Client: The target is an HTH LytTR-type domain-containing protein from Eubacteriales: MKITIELDENLPDDEIRIHCRRMTEELQKIQEAFASGHMETKRLVLYQGDLECYVDVLDILFFETEGTIVQVHTRDEIYETKQRLYELEEILPNQFLRVSKSTIANVAEIYSLQKSNLSTTSCAAFRNSHKQIFVSRHYSRVLKEKLVEMRMR

The starting design is an 88-residue minibinder: GYEISMRLNRREFPNMLREIFKTFVERHGVKDKKAAAKAEKYLEKIMKLSDSESREKEFELTKEFLELLEEALKHLDDISISVRIALQ

The predicted pose of the binder on its target:
Amino acid sequence: MKITIELDENLPDDEIRIHCRRMTEELQKIQEAFASGHMETKRLVLYQGDLECYVDVLDILFFETEGTIVQVHTRDEIYETKQRLYELEEILPNQFLRVSKSTIANVAEIYSLQKSNLSTTSCAAFRNSHKQIFVSRHYSRVLKEKLVEMRMR
Amino acid sequence: GYEISMRLNRREFPNMLREIFKTFVERHGVKDKKAAAKAEKYLEKIMKLSDSESREKEFELTKEFLELLEEALKHLDDISISVRIALQ
């Protein structure tokens, strides 16, 4: 094992990077212990018309399909990408969960889950936002289990 | 290879150092038991630091801890850890 340490005048917060030849169970445990922490190295290239935007993944509330494109919602903005939901699932942190055929949600930002008057769907609300998404019955149980897991730490 | 990058505030940083020590020492054992025992003593000092302590003192203690941890786990040749302490 090689370990380096330095002081950095330009960082806003302390940083630990762990580099490994293979993803191991202990690295997964470390990542899970701080899964709600900052994922500094992940920004997506997203679009608003011709404007190219570099968006911190942790600021994203949900991804939702709109025809042939995917809309990407933060608290204050909407972006677009041509990446498909299944491609995004492969690269997103484990706090993101598919909640329907059309939607991936940031579970760490979900504040409440309420049953819809529709018999098969639930409505998820996000912290500090009026934005809401629908969760299919199939995913509602998985989402509830994930929410309980994250509250227990 | 794989890289995990974590940004940690001053409260989270010592807790993550403890988690790293515990996880790797328990999983892999140690090459040098004296180095591991000394590393644990430095970790206890880091865990007891107040938020009013200087970043330089935290850096010094963390450096001593990490040097001893590296010595204790030197048989693990496929893992590297990079620590950067913010001066702000």

How does it sit?

Consultant: All structures and outcomes here are predictions, untested by experiment. The binder's second strand slots between target strands Lys2–Asp8 and Asp14–Cys20, while its first strand pairs with the latter's other edge. Its first helix covers target Ile16, Ile18, Ile30 and Phe34, and its third covers target Ile3, Ile5 and Leu7.

Client: Is Glu3Phe/Phe24Asp/Ile81Gln an upgrade?

Consultant: No, a large predicted downgrade, with no reliable docking arrangement. Binder Phe24 and Ile81 originally meet hydrophobic target residues, including Met1. Polar replacements plausibly disrupt that packing, though no edit is isolated.

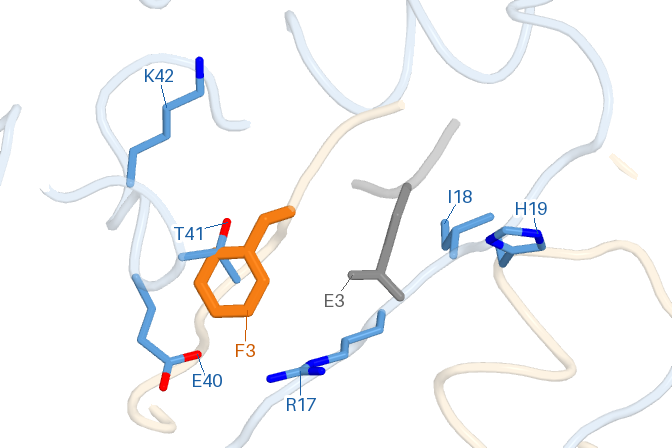
Glu3Phe overlaid on the earlier pose near target Arg17, Ile18 and His19, with the old side chain gray, the new orange and target residues blue. In every panel, a dashed line is a polar contact in that particular model; only those that persist from model to model count as bonds in the text.

Client: What does Ile4Leu/Lys22Arg do to binding?

Consultant: Improvement, as predicted. In the first strand, leucine trades target Leu27 for Ile30 and Gln31, perhaps fitting that helix better. Binder position 22 has no lasting contact either way. This mutant becomes the running best.

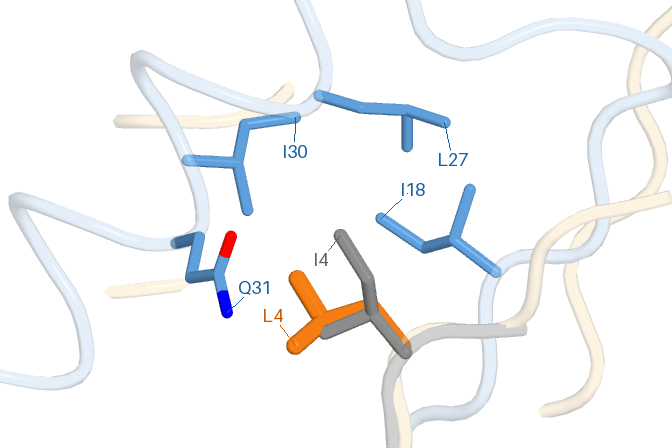
Ile4Leu beside target Ile18, Leu27, Ile30 and Gln31.

Client: Is the effect of Arg27Trp/Ser82Met positive, negative or null?

Consultant: Strongly negative, by prediction. In the first helix, tryptophan ends a like-charge approach to target Lys29 and rests against Glu25 and Glu26. Binder Met82 keeps the backbone bond to target Arg17. Greasy side chains may suit these charged surroundings poorly.

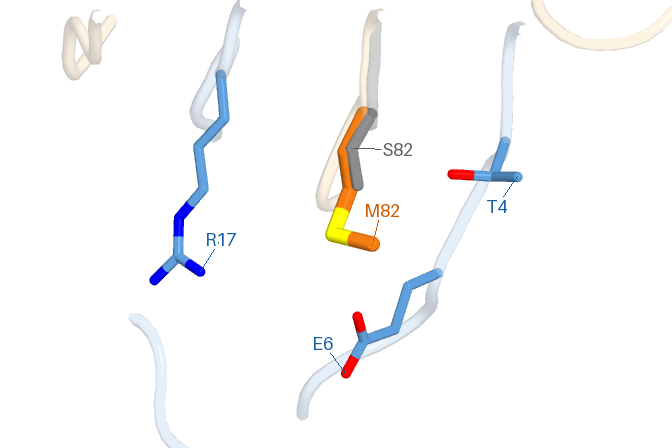
Ser82Met beside target Thr4, Glu6 and Arg17.

Client: How well does it bind after Ser80Glu/Ser82Glu?

Consultant: It is expected to bind about as well as the running best. Both second-strand positions keep their backbone bonds. Position 80 loses target Lys2, while position 82 gains target His19.

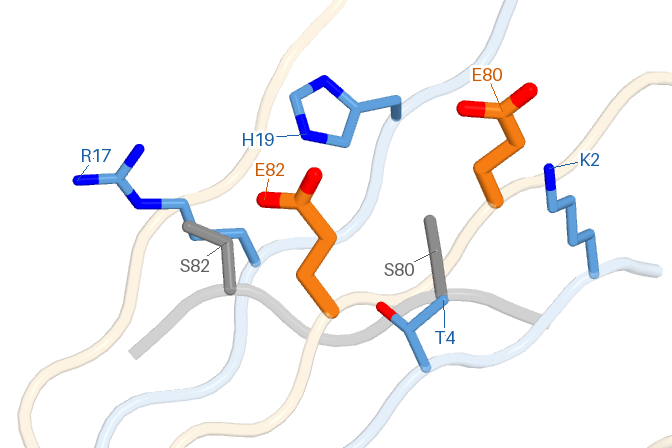
Ser80Glu/Ser82Glu beside target Lys2, Thr4, Arg17 and His19.

Client: Is Met16Phe/Ile20Lys an upgrade?

Consultant: No, a large computed downgrade. In the first helix, phenylalanine retains target Ile16 and Phe34, but lysine leaves Ile16 and Ile18 for Phe34 and the Ala33 backbone. Binder Met6 also loses target Ile18 and Ile30, suggesting that charge unsettles this hydrophobic cluster.

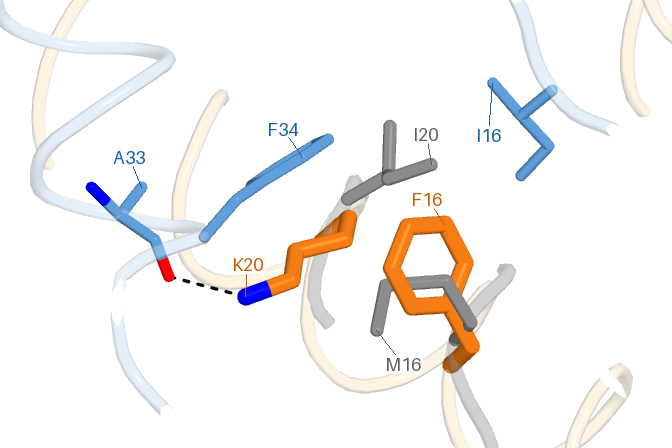
Met16Phe/Ile20Lys beside target Ile16, Ala33 and Phe34.

Client: What is the binding consequence of Glu3Lys/Ser82Asn?

Consultant: None predicted. Lysine touches target His19 but sits near the similarly charged Arg17. Asparagine adds a hydrogen bond to target Thr4, while binder Ser80 loses target Lys2. These changes may cancel.

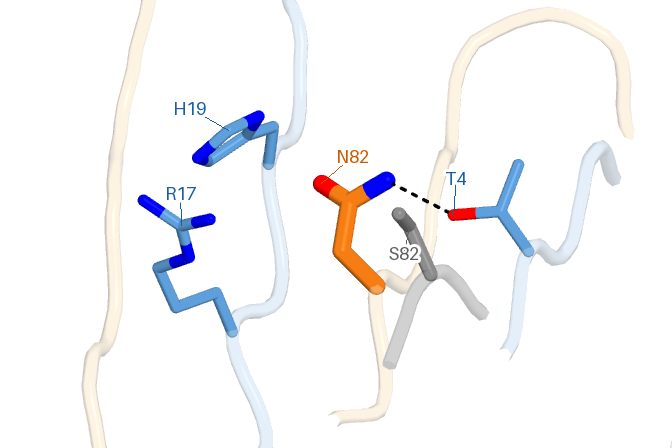
Ser82Asn beside target Thr4, Arg17 and His19.

Client: Is Arg22Tyr/Thr62Ile/Ile81Met positive, negative or null for affinity?

Consultant: Null, as modelled. Tyrosine finds no steady partner, and the third helix's new isoleucine meets target Ile5 as threonine does. Methionine keeps the strand's contacts and adds target Ile16, so that site seems to accept another hydrophobic shape.

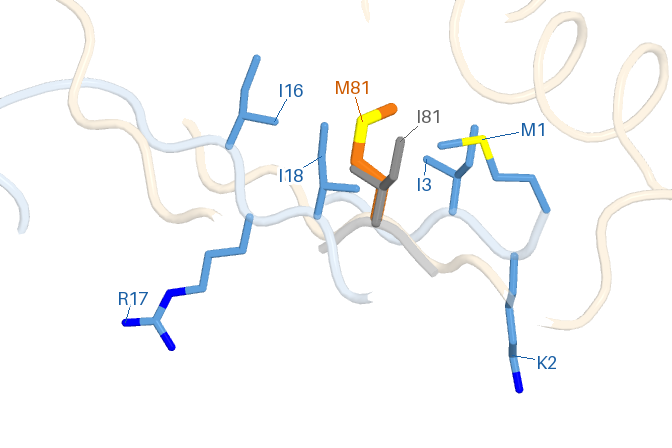
Ile81Met beside target Met1, Ile3, Ile16 and Ile18.

Client: How well does it bind after Phe24Leu/Ser80Glu/Ile85Met?

Consultant: About as well as before, by prediction. Leucine loses target Glu26 and Ile30 and only grazes Met1, while glutamate loses target Lys2 and methionine loses Leu7. Strand pairing survives, and binder Ile20 reaches target Ile30, possibly compensating.

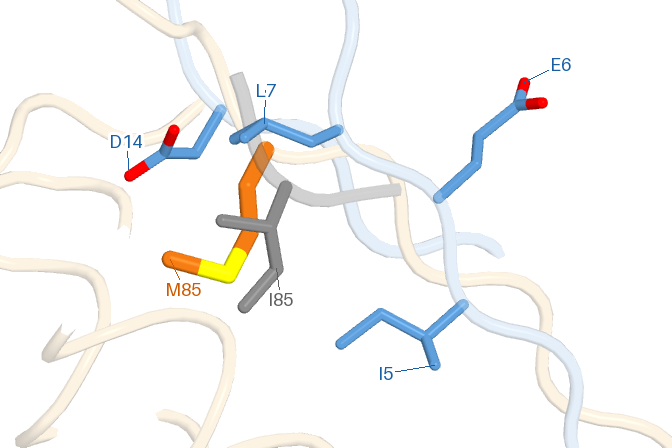
Ile85Met beside target Ile5, Glu6, Leu7 and Asp14.

Client: Is Leu4Val/Met47Gly/Lys48Trp an upgrade?

Consultant: No, more of a predicted sidegrade. Valine exchanges target Ile30 for Leu27 while keeping Gln31, so reaching Ile30 from here seems dispensable. In the second helix, glycine has no lasting contact and tryptophan reaches target Pro93.

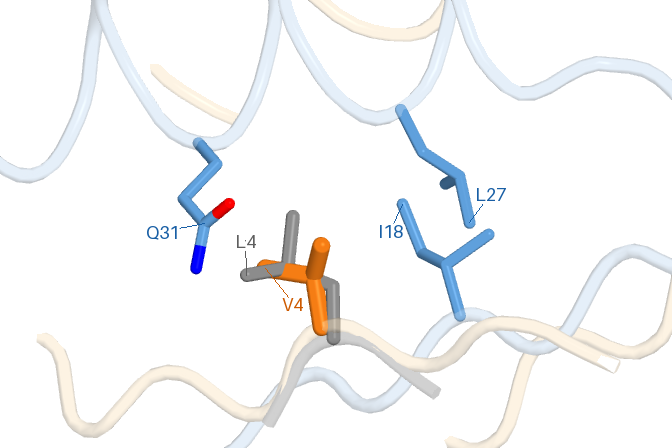
Leu4Val beside target Ile18, Leu27 and Gln31.

Client: A verdict on binding after Ile79Leu/Ala86His?

Consultant: Decline, as computed. At opposite ends of the second strand, leucine preserves the old contacts, while histidine adds target Pro12 and a hydrogen bond to the Leu11 backbone. Binder Phe24 and Leu73 lose contacts with target Met1, though binder Glu70 gains it. The cause is unclear.

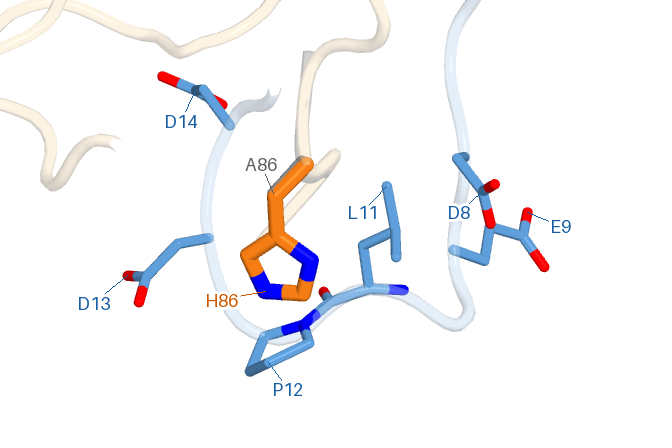
Ala86His beside target Leu11, Pro12, Asp13 and Asp14.

Client: Is the effect of His28Asn/Ser82Gln/Arg84Asp positive, negative or null?

Consultant: The predicted effect is null. Asparagine keeps the hydrogen bond to target Glu26, and glutamine leans against target Arg17. Aspartate gives up salt bridges to target Asp8 and Glu15 but pairs with Arg17. This mixed-charge patch apparently accommodates either sign.

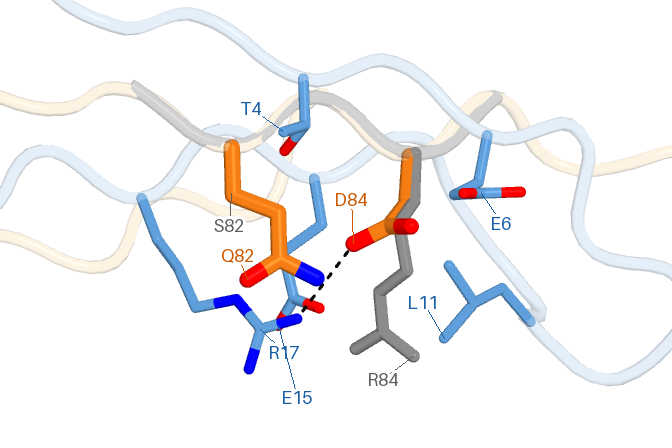
Ser82Gln/Arg84Asp beside target Leu11, Glu15 and Arg17.

Client: How well does it bind after Glu19Phe/Leu76Val?

Consultant: Better than before, the predictions suggest. In the first helix, glutamate touches only target Ala33, whereas phenylalanine also covers Lys29 and Ile30, plausibly extending the hydrophobic interface. The loop valine keeps leucine's contacts with target Met1. Both edits join the running best.

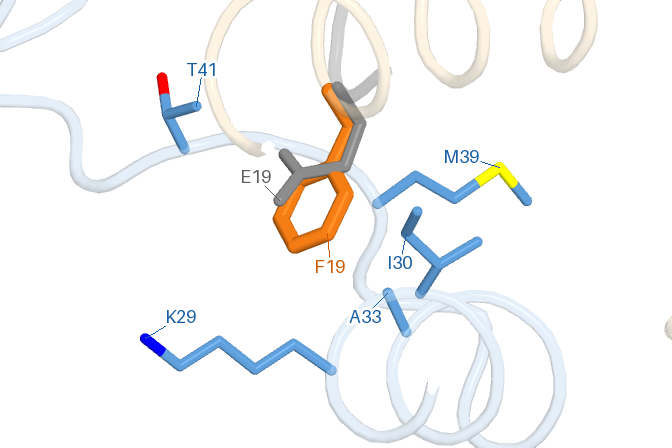
Glu19Phe beside target Lys29, Ile30 and Ala33.

Client: Is Arg7Gly/Leu8Phe/Ile79His an upgrade?

Consultant: No, a large predicted downgrade, without a dependable pose. In the running best, Arg7 forms a salt bridge with target Glu15, Leu8 nestles against target Ile16, Phe34 and Met39, and Ile79 meets target Met1. Glycine may loosen the strand, or the rings may fit badly.

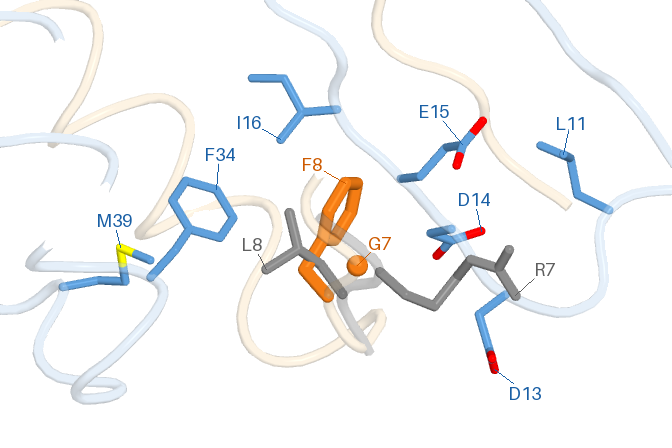
Arg7Gly/Leu8Phe beside target Glu15, Ile16, Phe34 and Met39.

Client: What is the binding consequence of Leu73Tyr/Lys74Trp/Val83Tyr?

Consultant: None, as modelled. Binder positions 73 and 74 lose touch with target Met1. On the second strand, Tyr83 keeps target Ile5 and adds Ile3 and Ile16, perhaps offsetting that.

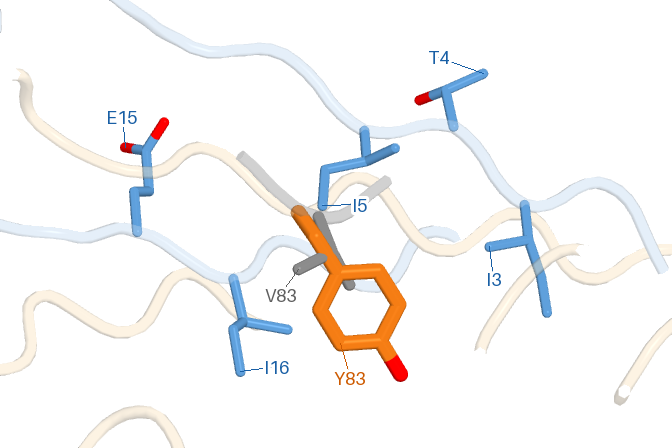
Val83Tyr beside target Ile3, Ile5 and Ile16.

Client: Is Arg11Asp/Arg27Ala/Ile85Met positive, negative or null for affinity?

Consultant: Positive, by prediction, and this mutant becomes the running best. Binder loop position 11 has no steady partner either way. Alanine gives up a salt bridge to target Glu26 but removes possible repulsion from target Arg153. Methionine keeps its backbone bonds yet loses packing against target Ile5, Leu7 and Asp14. These contacts don't readily explain the gain.

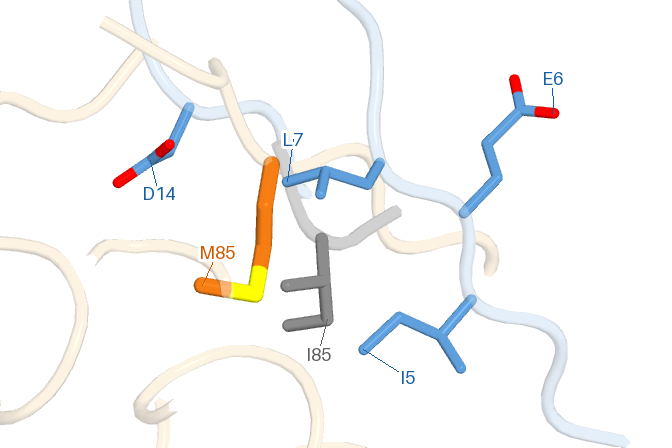
Ile85Met beside target Ile5, Glu6, Leu7 and Asp14.

Client: How well does it bind after Glu3Thr/Phe19Leu?

Consultant: It is expected to bind about as well. Threonine preserves the hydrogen bond to target His19. Leucine merely brushes target Ile30 and Ala33, which cautions against crediting the earlier gain to phenylalanine's ring alone.

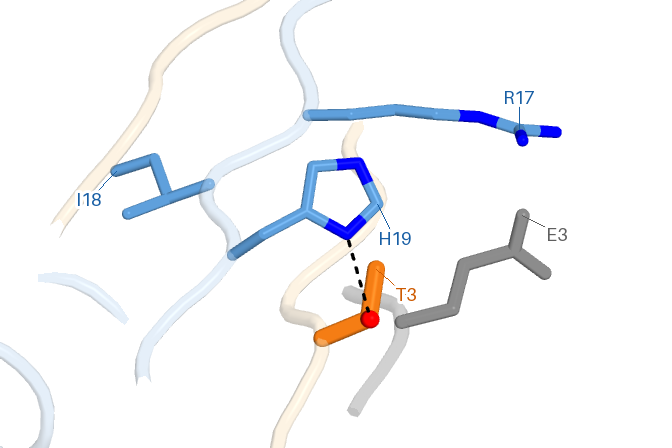
Glu3Thr beside target Arg17, Ile18 and His19.

Client: Is Ser80Glu/Ser82Glu an upgrade on this running best?

Consultant: No, again a predicted sidegrade. Packing against target Lys2 gives way to packing against His19, and the backbone pairing holds. Neither glutamate forms a salt bridge, despite positive charges nearby.

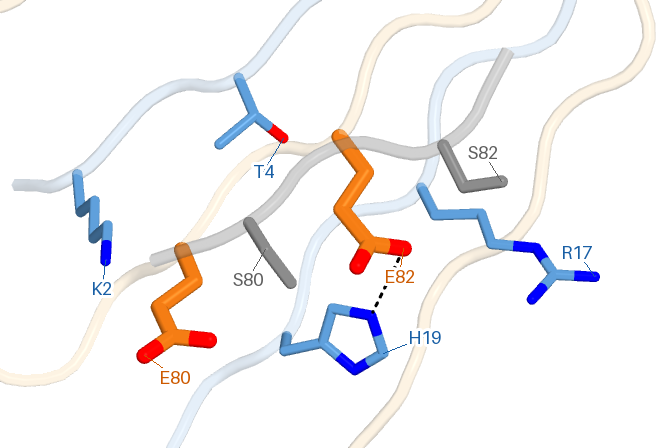
Ser80Glu/Ser82Glu beside target Lys2, Thr4, Arg17 and His19.

Client: Which design is best overall?

Consultant: The one carrying Ile4Leu/Arg11Asp/Glu19Phe/Lys22Arg/Arg27Ala/Leu76Val/Ile85Met. Its interface is confidently modelled, and it is predicted to be far better than the start: GYELSMRLNRDEFPNMLRFIFRTFVEAHGVKDKKAAAKAEKYLEKIMKLSDSESREKEFELTKEFLELLEEALKHVDDISISVRMALQ

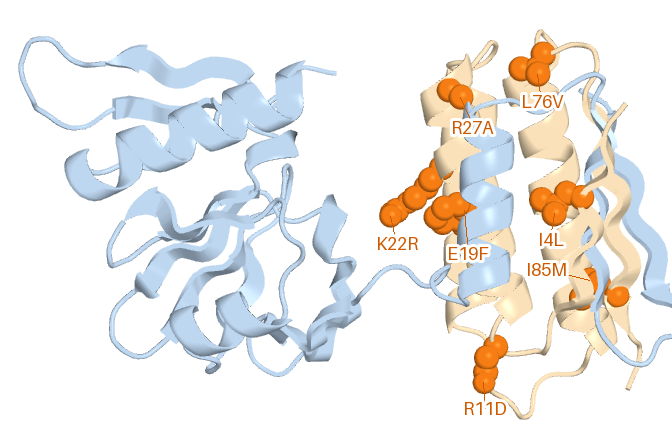
The final complex, with the target pale blue, the binder pale orange and side chains differing from the start as orange spheres.

Client: What does this target want from a binder?

Consultant: The predictions favor backbone pairing through binder strands 2–8 and 79–86, supported by hydrophobic side chains at 4, 6, 8, 79, 81 and 83. They also favor nonpolar helix faces: binder positions 16, 19, 20 and 24 over the region around target Ile16 and Ile30, and binder Phe59, Leu66 and Leu69 over target Ile3 and Ile5. Binder positions 80, 82 and 84 face charged surroundings and tolerate varied polar side chains.

The likeliest things to avoid are charged or polar residues at binder positions 20, 24 and 81, and greasy ones at 27 and 82 together. The combinations Arg7Gly/Leu8Phe/Ile79His and Ile79Leu/Ala86His are also disfavored. Since the edits come in groups, each single-position preference remains an inference.